User: Which surface of the target, an AsnC family transcriptional regulator from Pseudomonadota, does this 93-residue minibinder cover?

Target: MSETIKLDKTDRRMLRELQRNGRISNQELAERTSLSTAPCWRRLKKLEDSGVINRYVALLDSHKLGMQTMAFIHLSLLDHSDASIAAIDEFVEQSPEVMECYAITGSEDYLLRIVAQDMEALERFMMQKLLKLKGVKSTNSSLVLRQKKYTTELPISD

Starting binder: MRIEFENPELDEVLAEILKLKESAGKGSTAILSISFSVSDDEEREKVAKMMSSLEDFLEKQGIPVIAARSRAVKENGRINIKYEIELDFDDDD

Predicted structure:
Amino acid sequence: MSETIKLDKTDRRMLRELQRNGRISNQELAERTSLSTAPCWRRLKKLEDSGVINRYVALLDSHKLGMQTMAFIHLSLLDHSDASIAAIDEFVEQSPEVMECYAITGSEDYLLRIVAQDMEALERFMMQKLLKLKGVKSTNSSLVLRQKKYTTELPISD
Amino acid sequence: MRIEFENPELDEVLAEILKLKESAGKGSTAILSISFSVSDDEEREKVAKMMSSLEDFLEKQGIPVIAARSRAVKENGRINIKYEIELDFDDDD
Repeated sequence: MSETIKLDKTDRRMLRELQRNGRISNQELAERTSLSTAPCWRRLKKLEDSGVINRYVALLDSHKLGMQTMAFIHLSLLDHSDASIAAIDEFVEQSPEVMECYAITGSEDYLLRIVAQDMEALERFMMQKLLKLKGVKSTNSSLVLRQKKYTTELPISD
Repeated sequence: MRIEFENPELDEVLAEILKLKESAGKGSTAILSISFSVSDDEEREKVAKMMSSLEDFLEKQGIPVIAARSRAVKENGRINIKYEIELDFDDDD
């Protein structure tokens, strides 16, 4: 299957349950999807083999791990040459502080979400790493004061 | 109200914050605008440490930060940075 996969109501319900608890037992998943255990397992395997279920991971609490600081950075490049784009792409890939990077439309070129243990680490990342890239023209940073909502759960209808 | 600083020393900023805290009415806010122009690793490190120290001071004083942002522009081998920090005095919420 390519990018679009046909899902019935049971598949959609199964995916909703899995997004909320990836460690759900097959027995409980079957109960919540109105299946017996064998059909439940076969459907789950088909969803996994198709790639609609990408992978299973644990989501961690950054505050409990001492990563207390988060910022969004809009970034503008001096030019849009292939070399400049490749350089920023490589930097982002190798920078564990960068949790997300998006090429965006508008007056800036990229939006980054970064995390750091504290403000000193954040400012060092900005001053000593990001702003030192030759292709970077400017940044606009906004410190995150409070994360009001974060979810990995896609809104699957029905 | 808005207070502008250009290449300040940390003590200068802290002293002004304390004056605002002492004189501010309930529910008042202030914007600190702090600008730097830096060109080498030592200067960049000094700014990073200063901004971290400012955060620590505000926390110790119990002064809520309503907004914090920065804009940096690279020009002629220098980085021109402006920080804007909005403070809330005597807010119980």

Expert: It covers a helix, the strand beside it and the loop between them. The target's helix offers hydrophobic M119, M127 and L131 among polar E120, E123, R124, Q128 and K132. The binder's second helix lies against it, while the binder's third strand pairs with the target strand from K137 to L143. Every residue mentioned with a number above 100 is the target's.

The structures and the effect of each substitution are inferred by computation, and none is measured. Each round starts from the parent, the best design so far, and only a substitution that improves on it is carried forward.

User: Would S70H tighten or loosen the grip on the target?

Expert: Loosen it, by prediction. S70, in the binder's third strand, shares a backbone hydrogen bond with target S141. Histidine keeps that bond and reaches M126, but the binder's helix loses the D41 bond to Q128 and the E45 salt bridge to R124. The larger side chain may shift how the binder sits.

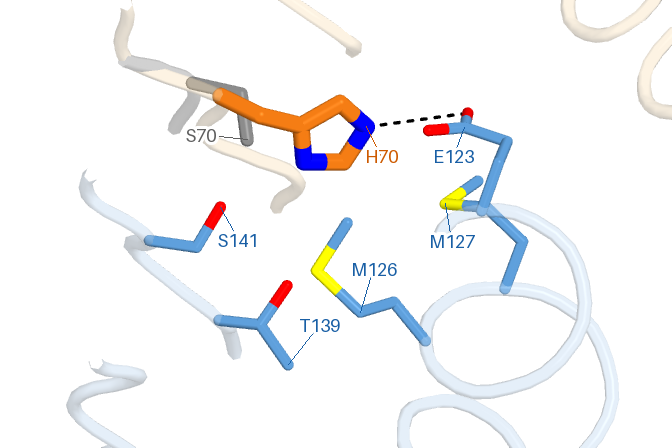
S70H, with the old side chain in gray, the new one in orange and target E123, M126, M127, T139 and S141 in blue. Each close-up shows one of several predicted models, with close polar atoms joined by dashes; the text goes by what most predictions agree on, which may be fewer bonds.

User: What does M51S do to affinity?

Expert: It leaves predicted affinity about the same. Both methionine and serine at this helix position only graze target E123, so there seems to be little contact to lose.

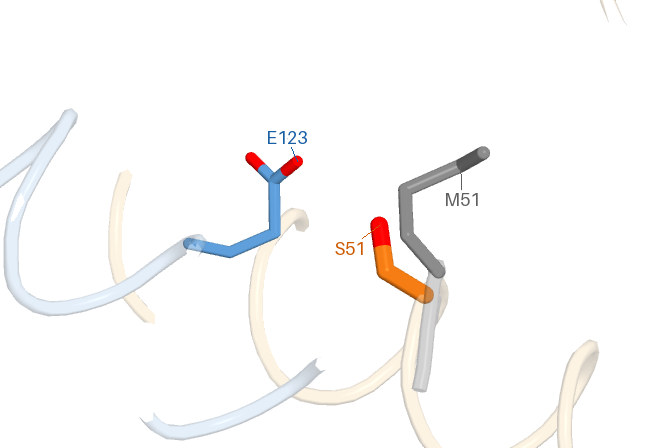
M51S beside target E123.

User: Does R69Q make a better or a worse binder?

Expert: Neither; modelled binding stays comparable. Arginine in the third strand merely brushes target S141 and S142. Glutamine rests against S142, while binder R71 loses its hydrogen bond to N140, perhaps an even trade.

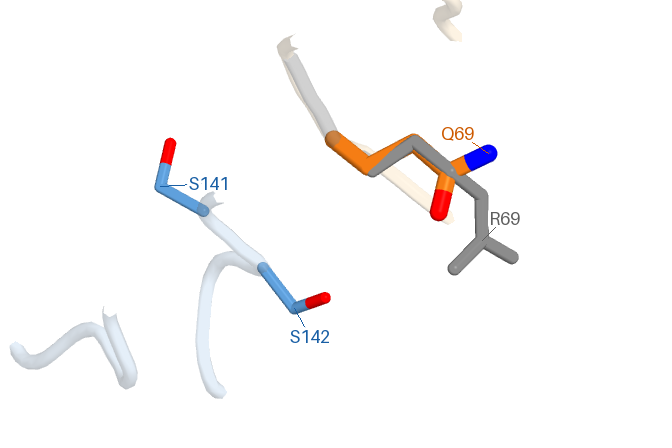
R69Q with target S141 and S142.

User: Would D41H strengthen or weaken the hold?

Expert: Neither, the prediction suggests. D41, in the binder's helix, forms a salt bridge with target K132 and a backbone hydrogen bond to Q128. Histidine gives up the bridge but adds packing and another bond to Q128, which binder R44 and E45 now engage too. Those gains may offset the loss.

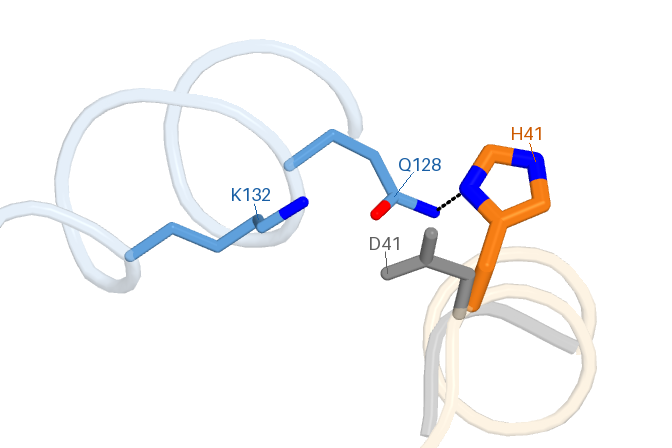
D41H with target Q128 and K132.

User: How does I81K affect affinity?

Expert: Computed affinity hardly moves. Isoleucine in the fourth strand lies against target M127. Lysine preserves that contact and adds a salt bridge to E123. Drawing charges out of water has a cost, which may cancel the benefit of pairing them.

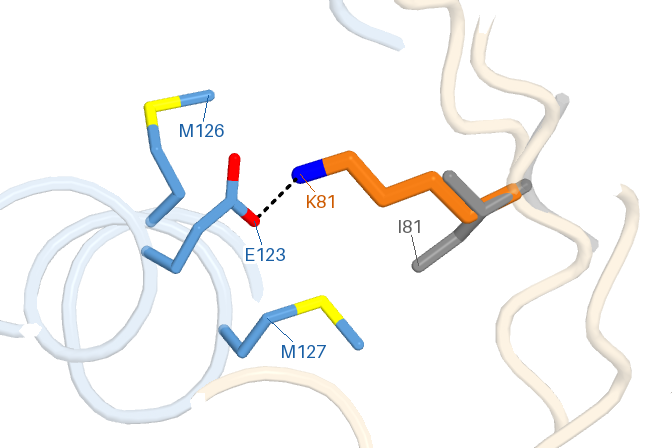
I81K with target E123, M126 and M127.

User: Is the binder better or worse with R71N?

Expert: Neither; it is predicted to be comparable. Like arginine, asparagine at this strand position touches target N140 and hydrogen-bonds to it. It adds a bond to the T139 backbone, and binder R69 settles against S142, without evident benefit.

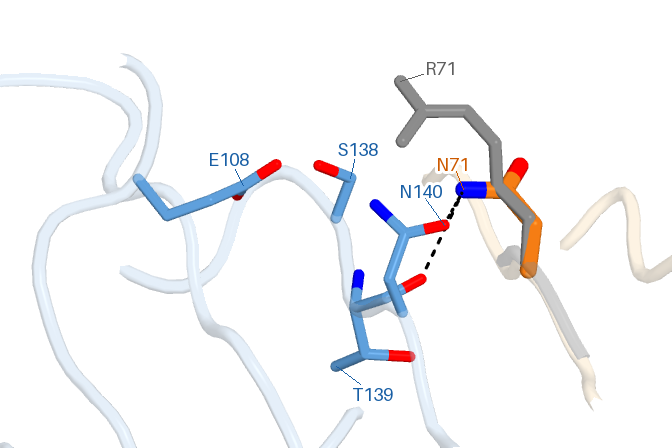
R71N with target E108, S138, T139 and N140.

User: Would I79L tighten or loosen the grip?

Expert: Likely neither, as modelled. Both side chains reach target L131 from the fourth strand. They are alike in size and hydrophobicity, and this contact appears to accept either shape.

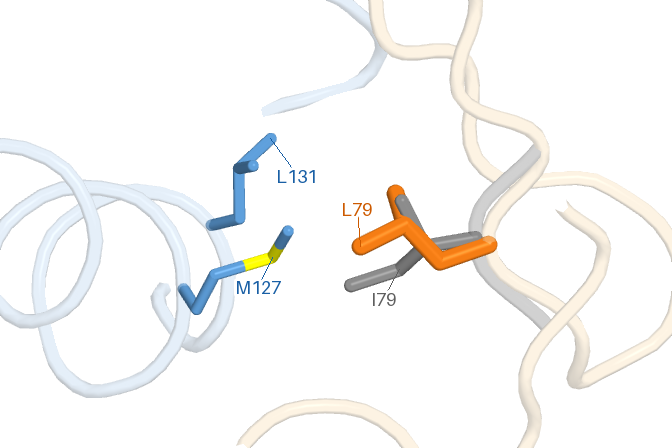
I79L beside target M127 and L131.

User: What does E45M do to affinity?

Expert: It is expected to leave it alone. Glutamate on the binder's helix forms a salt bridge with target R124 but sits near the similarly charged E120. Methionine exchanges both attraction and repulsion for packing against R124 and Q128. Binder D41 also loses its bond to Q128, and I79 its contact with L131. The changes may roughly balance.

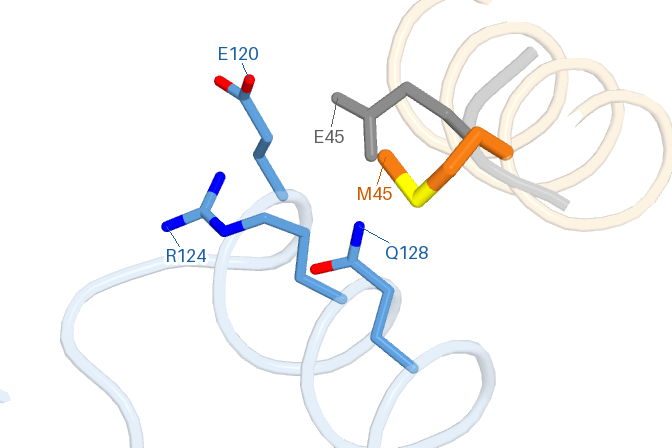
E45M with target E120, R124 and Q128.

User: Does A68P give a better or a worse binder?

Expert: A worse one, in the prediction. Alanine in the third strand lies against target L143 and pairs with its backbone. Proline keeps both interactions and reaches L145, but binder V47 leaves M127 and R71 loses its bond to N140. Proline's rigid ring and missing amide hydrogen generally suit strands poorly, which may be the trouble here.

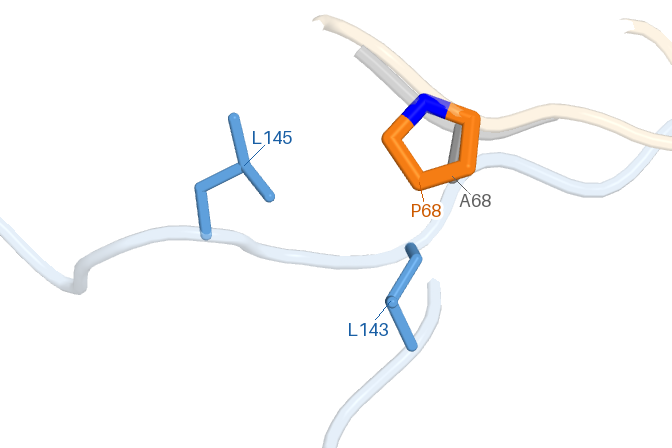
A68P beside target L143 and L145.

User: Would K49L firm up or relax the hold?

Expert: Neither, going by the prediction. Lysine on the binder's helix sits near positive target R124. Leucine removes that repulsion but scarcely reaches R124 or E120. Binder R69 gains contact with S142, while D41 and R71 lose their bonds to Q128 and N140, possibly offsetting any relief.

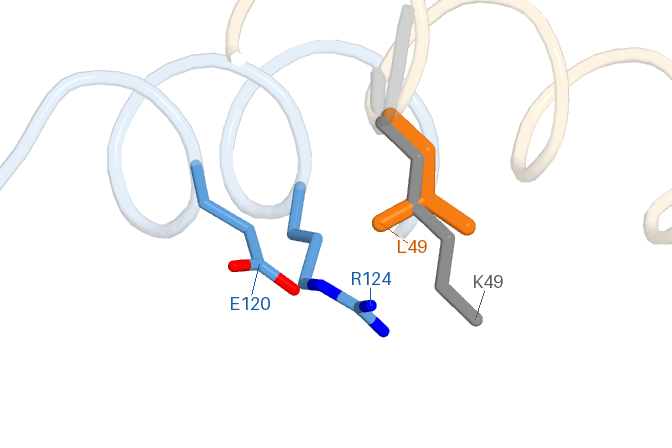
K49L with target E120 and R124.

User: What happens to affinity with S70Y?

Expert: Predicted affinity falls. Tyrosine retains serine's backbone bond to target S141 and adds packing against M119, M126 and S141. Yet the binder's helix loses the D41 bond to Q128, the R44 bond to M127 and the V47 contact with M127. As with histidine, a ring here seems to unsettle the helix contacts.

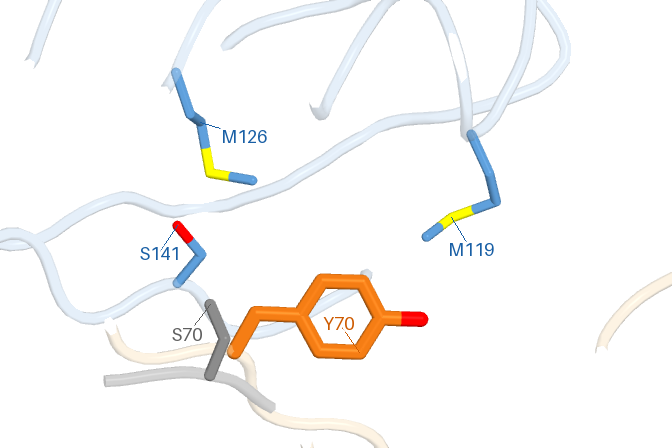
S70Y with target M119, M126 and S141.

User: Is S70P a better or a worse binder than the parent?

Expert: A far worse one, as computed. Proline touches target M126 and S141, and a backbone bond to S141 survives, but binder R44 loses its bond to M127 and A48 its contact with E123. Proline probably distorts the paired strand, on top of any crowding.

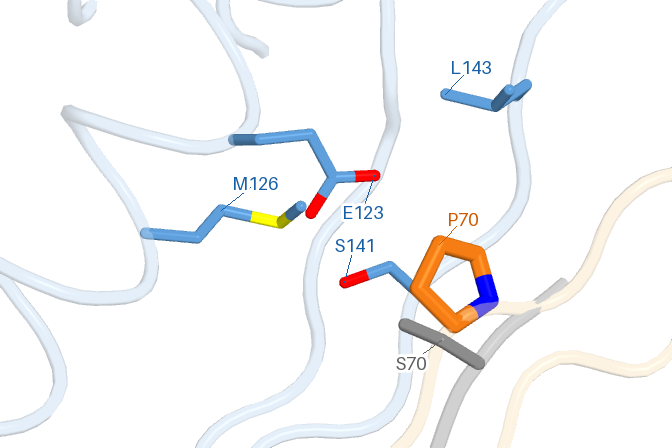
S70P with target E123, M126, S141 and L143.

User: Would V65I tighten or loosen the grip?

Expert: Neither is expected. This binder loop residue only skims target L145, and isoleucine's extra carbon does not change that.

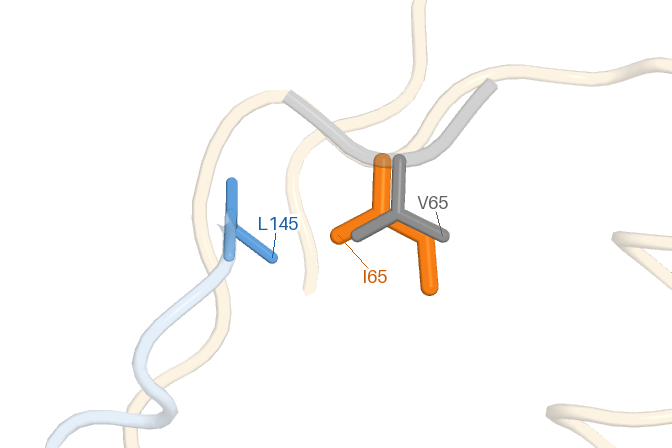
V65I beside target L145.

User: What does D41R do to affinity?

Expert: It leaves modelled affinity much as it is. Reversing the charge removes the salt bridge to target K132, but the backbone bond to Q128 remains. The new arginine leans on Q128, and binder R44 gains packing and a hydrogen bond there. As with D41H, contact with Q128 may compensate.

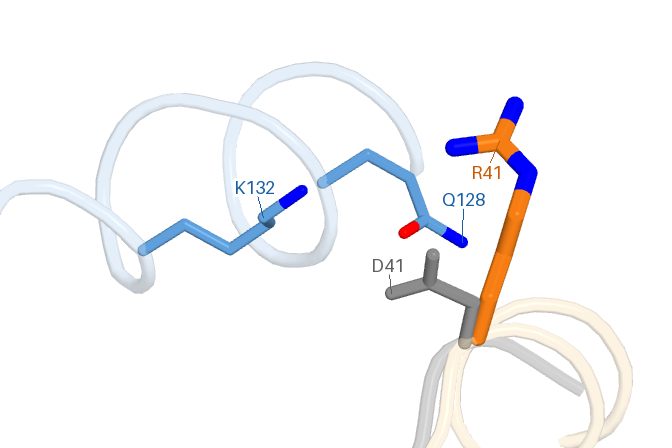
D41R with target Q128 and K132.

User: Does A72I make the binder better or worse?

Expert: Worse, by prediction. Alanine in the third strand sits against target L131 and pairs with the T139 backbone. Isoleucine does both and also reaches M127. Binder E45 gains a bond to Q128, but D41 and R44 lose theirs to Q128 and M127. The site may be too snug for a branched side chain.

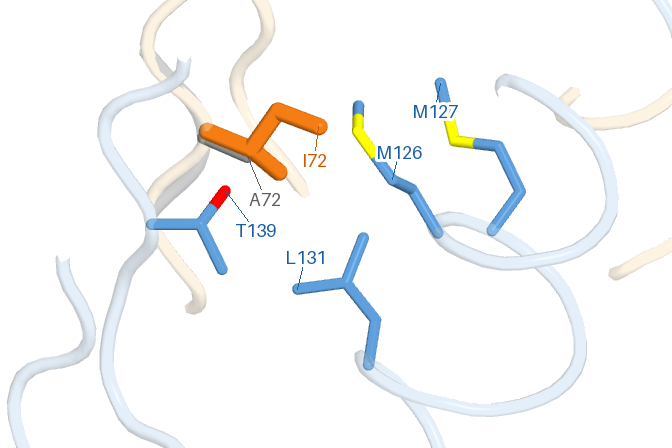
A72I with target M126, M127, L131 and T139.

User: Would R44E tighten or loosen the grip?

Expert: Tighten it, according to the prediction, so this design becomes the parent. Arginine on the binder's helix touches target M127 and bonds to its backbone, but also presses its positive charge against K132. Glutamate gives up that bond, packs against M127 and Q128, and forms a salt bridge with K132. Binder A48 and K49 also gain contact with E120, and I79 with M127. Turning repulsion into attraction is the likely cause.

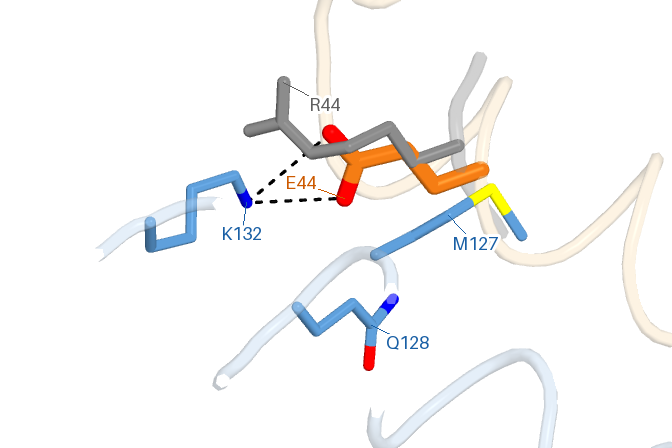
R44E with target M127, Q128 and K132.

User: What does A72N do to the affinity of that parent?

Expert: It reduces computed affinity, so alanine stays. Asparagine keeps the contact with target L131 and the backbone pairing with T139, and adds another bond to T139. Binder R69 gains contact with S142, but the helix loses packing between E44 and Q128, V47 and M127, and A48 and E120. As with isoleucine, extra bulk seems to cost more than it brings.

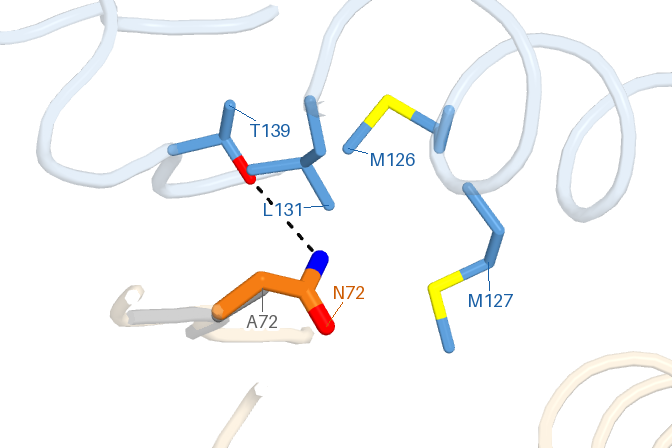
A72N with target M126, M127, L131 and T139.

User: Does E45D turn the parent into a better or a worse binder?

Expert: A better one, as modelled, and it is kept. Glutamate lies against target R124 and forms a salt bridge with it, but is close to negative E120. The shorter aspartate gives up the packing, keeps the bridge, avoids E120 and hydrogen-bonds to Q128. It probably helps by shedding the repulsion while retaining the attraction, whereas methionine, tried before R44E, removes both.

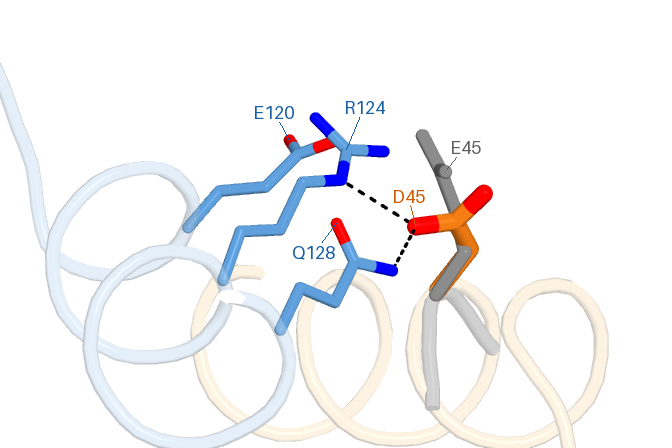
E45D with target E120, R124 and Q128.

User: Which design is best overall?

Expert: The one carrying R44E and E45D. It is predicted to bind far better than the starting design, and its interface is modelled with confidence.

Final binder: MRIEFENPELDEVLAEILKLKESAGKGSTAILSISFSVSDDEEEDKVAKMMSSLEDFLEKQGIPVIAARSRAVKENGRINIKYEIELDFDDDD

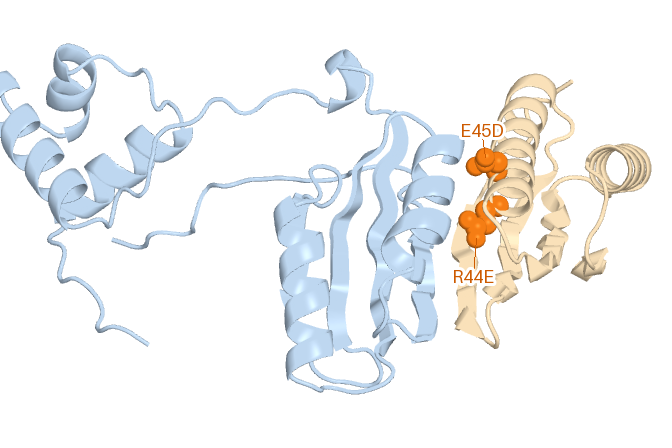
The whole final complex, with the target in pale blue, the binder in pale orange and the side chains changed by R44E and E45D as orange spheres.

User: What does this target want from a binder?

Expert: The predictions favor an acidic helix face opposite target K132 and R124, with glutamate at binder position 44 and aspartate at 45. Placement seems to matter more than simply adding salt bridges, since gaining one at 81 or losing one at 41 changes little.

They also favor a regular strand, with binder positions 68, 70, 72 and 74 pairing with the backbone of target L143, S141, T139 and K137. Small side chains do best among those tried: alanine at 68 and 72, and serine at 70. Around these, binder V47 and I79 cover target M127, I79 and K74 meet L131, and Y83 bonds to E123, though no round tests 47, 74 or 83. Positions 41, 49, 51, 65, 69, 71, 79 and 81 tolerate the substitutions tried.

The predictions argue against arginine at 44 beside target K132, proline at 68 or 70, and larger side chains at 70 or 72, where new local contacts come with losses along the binder's helix.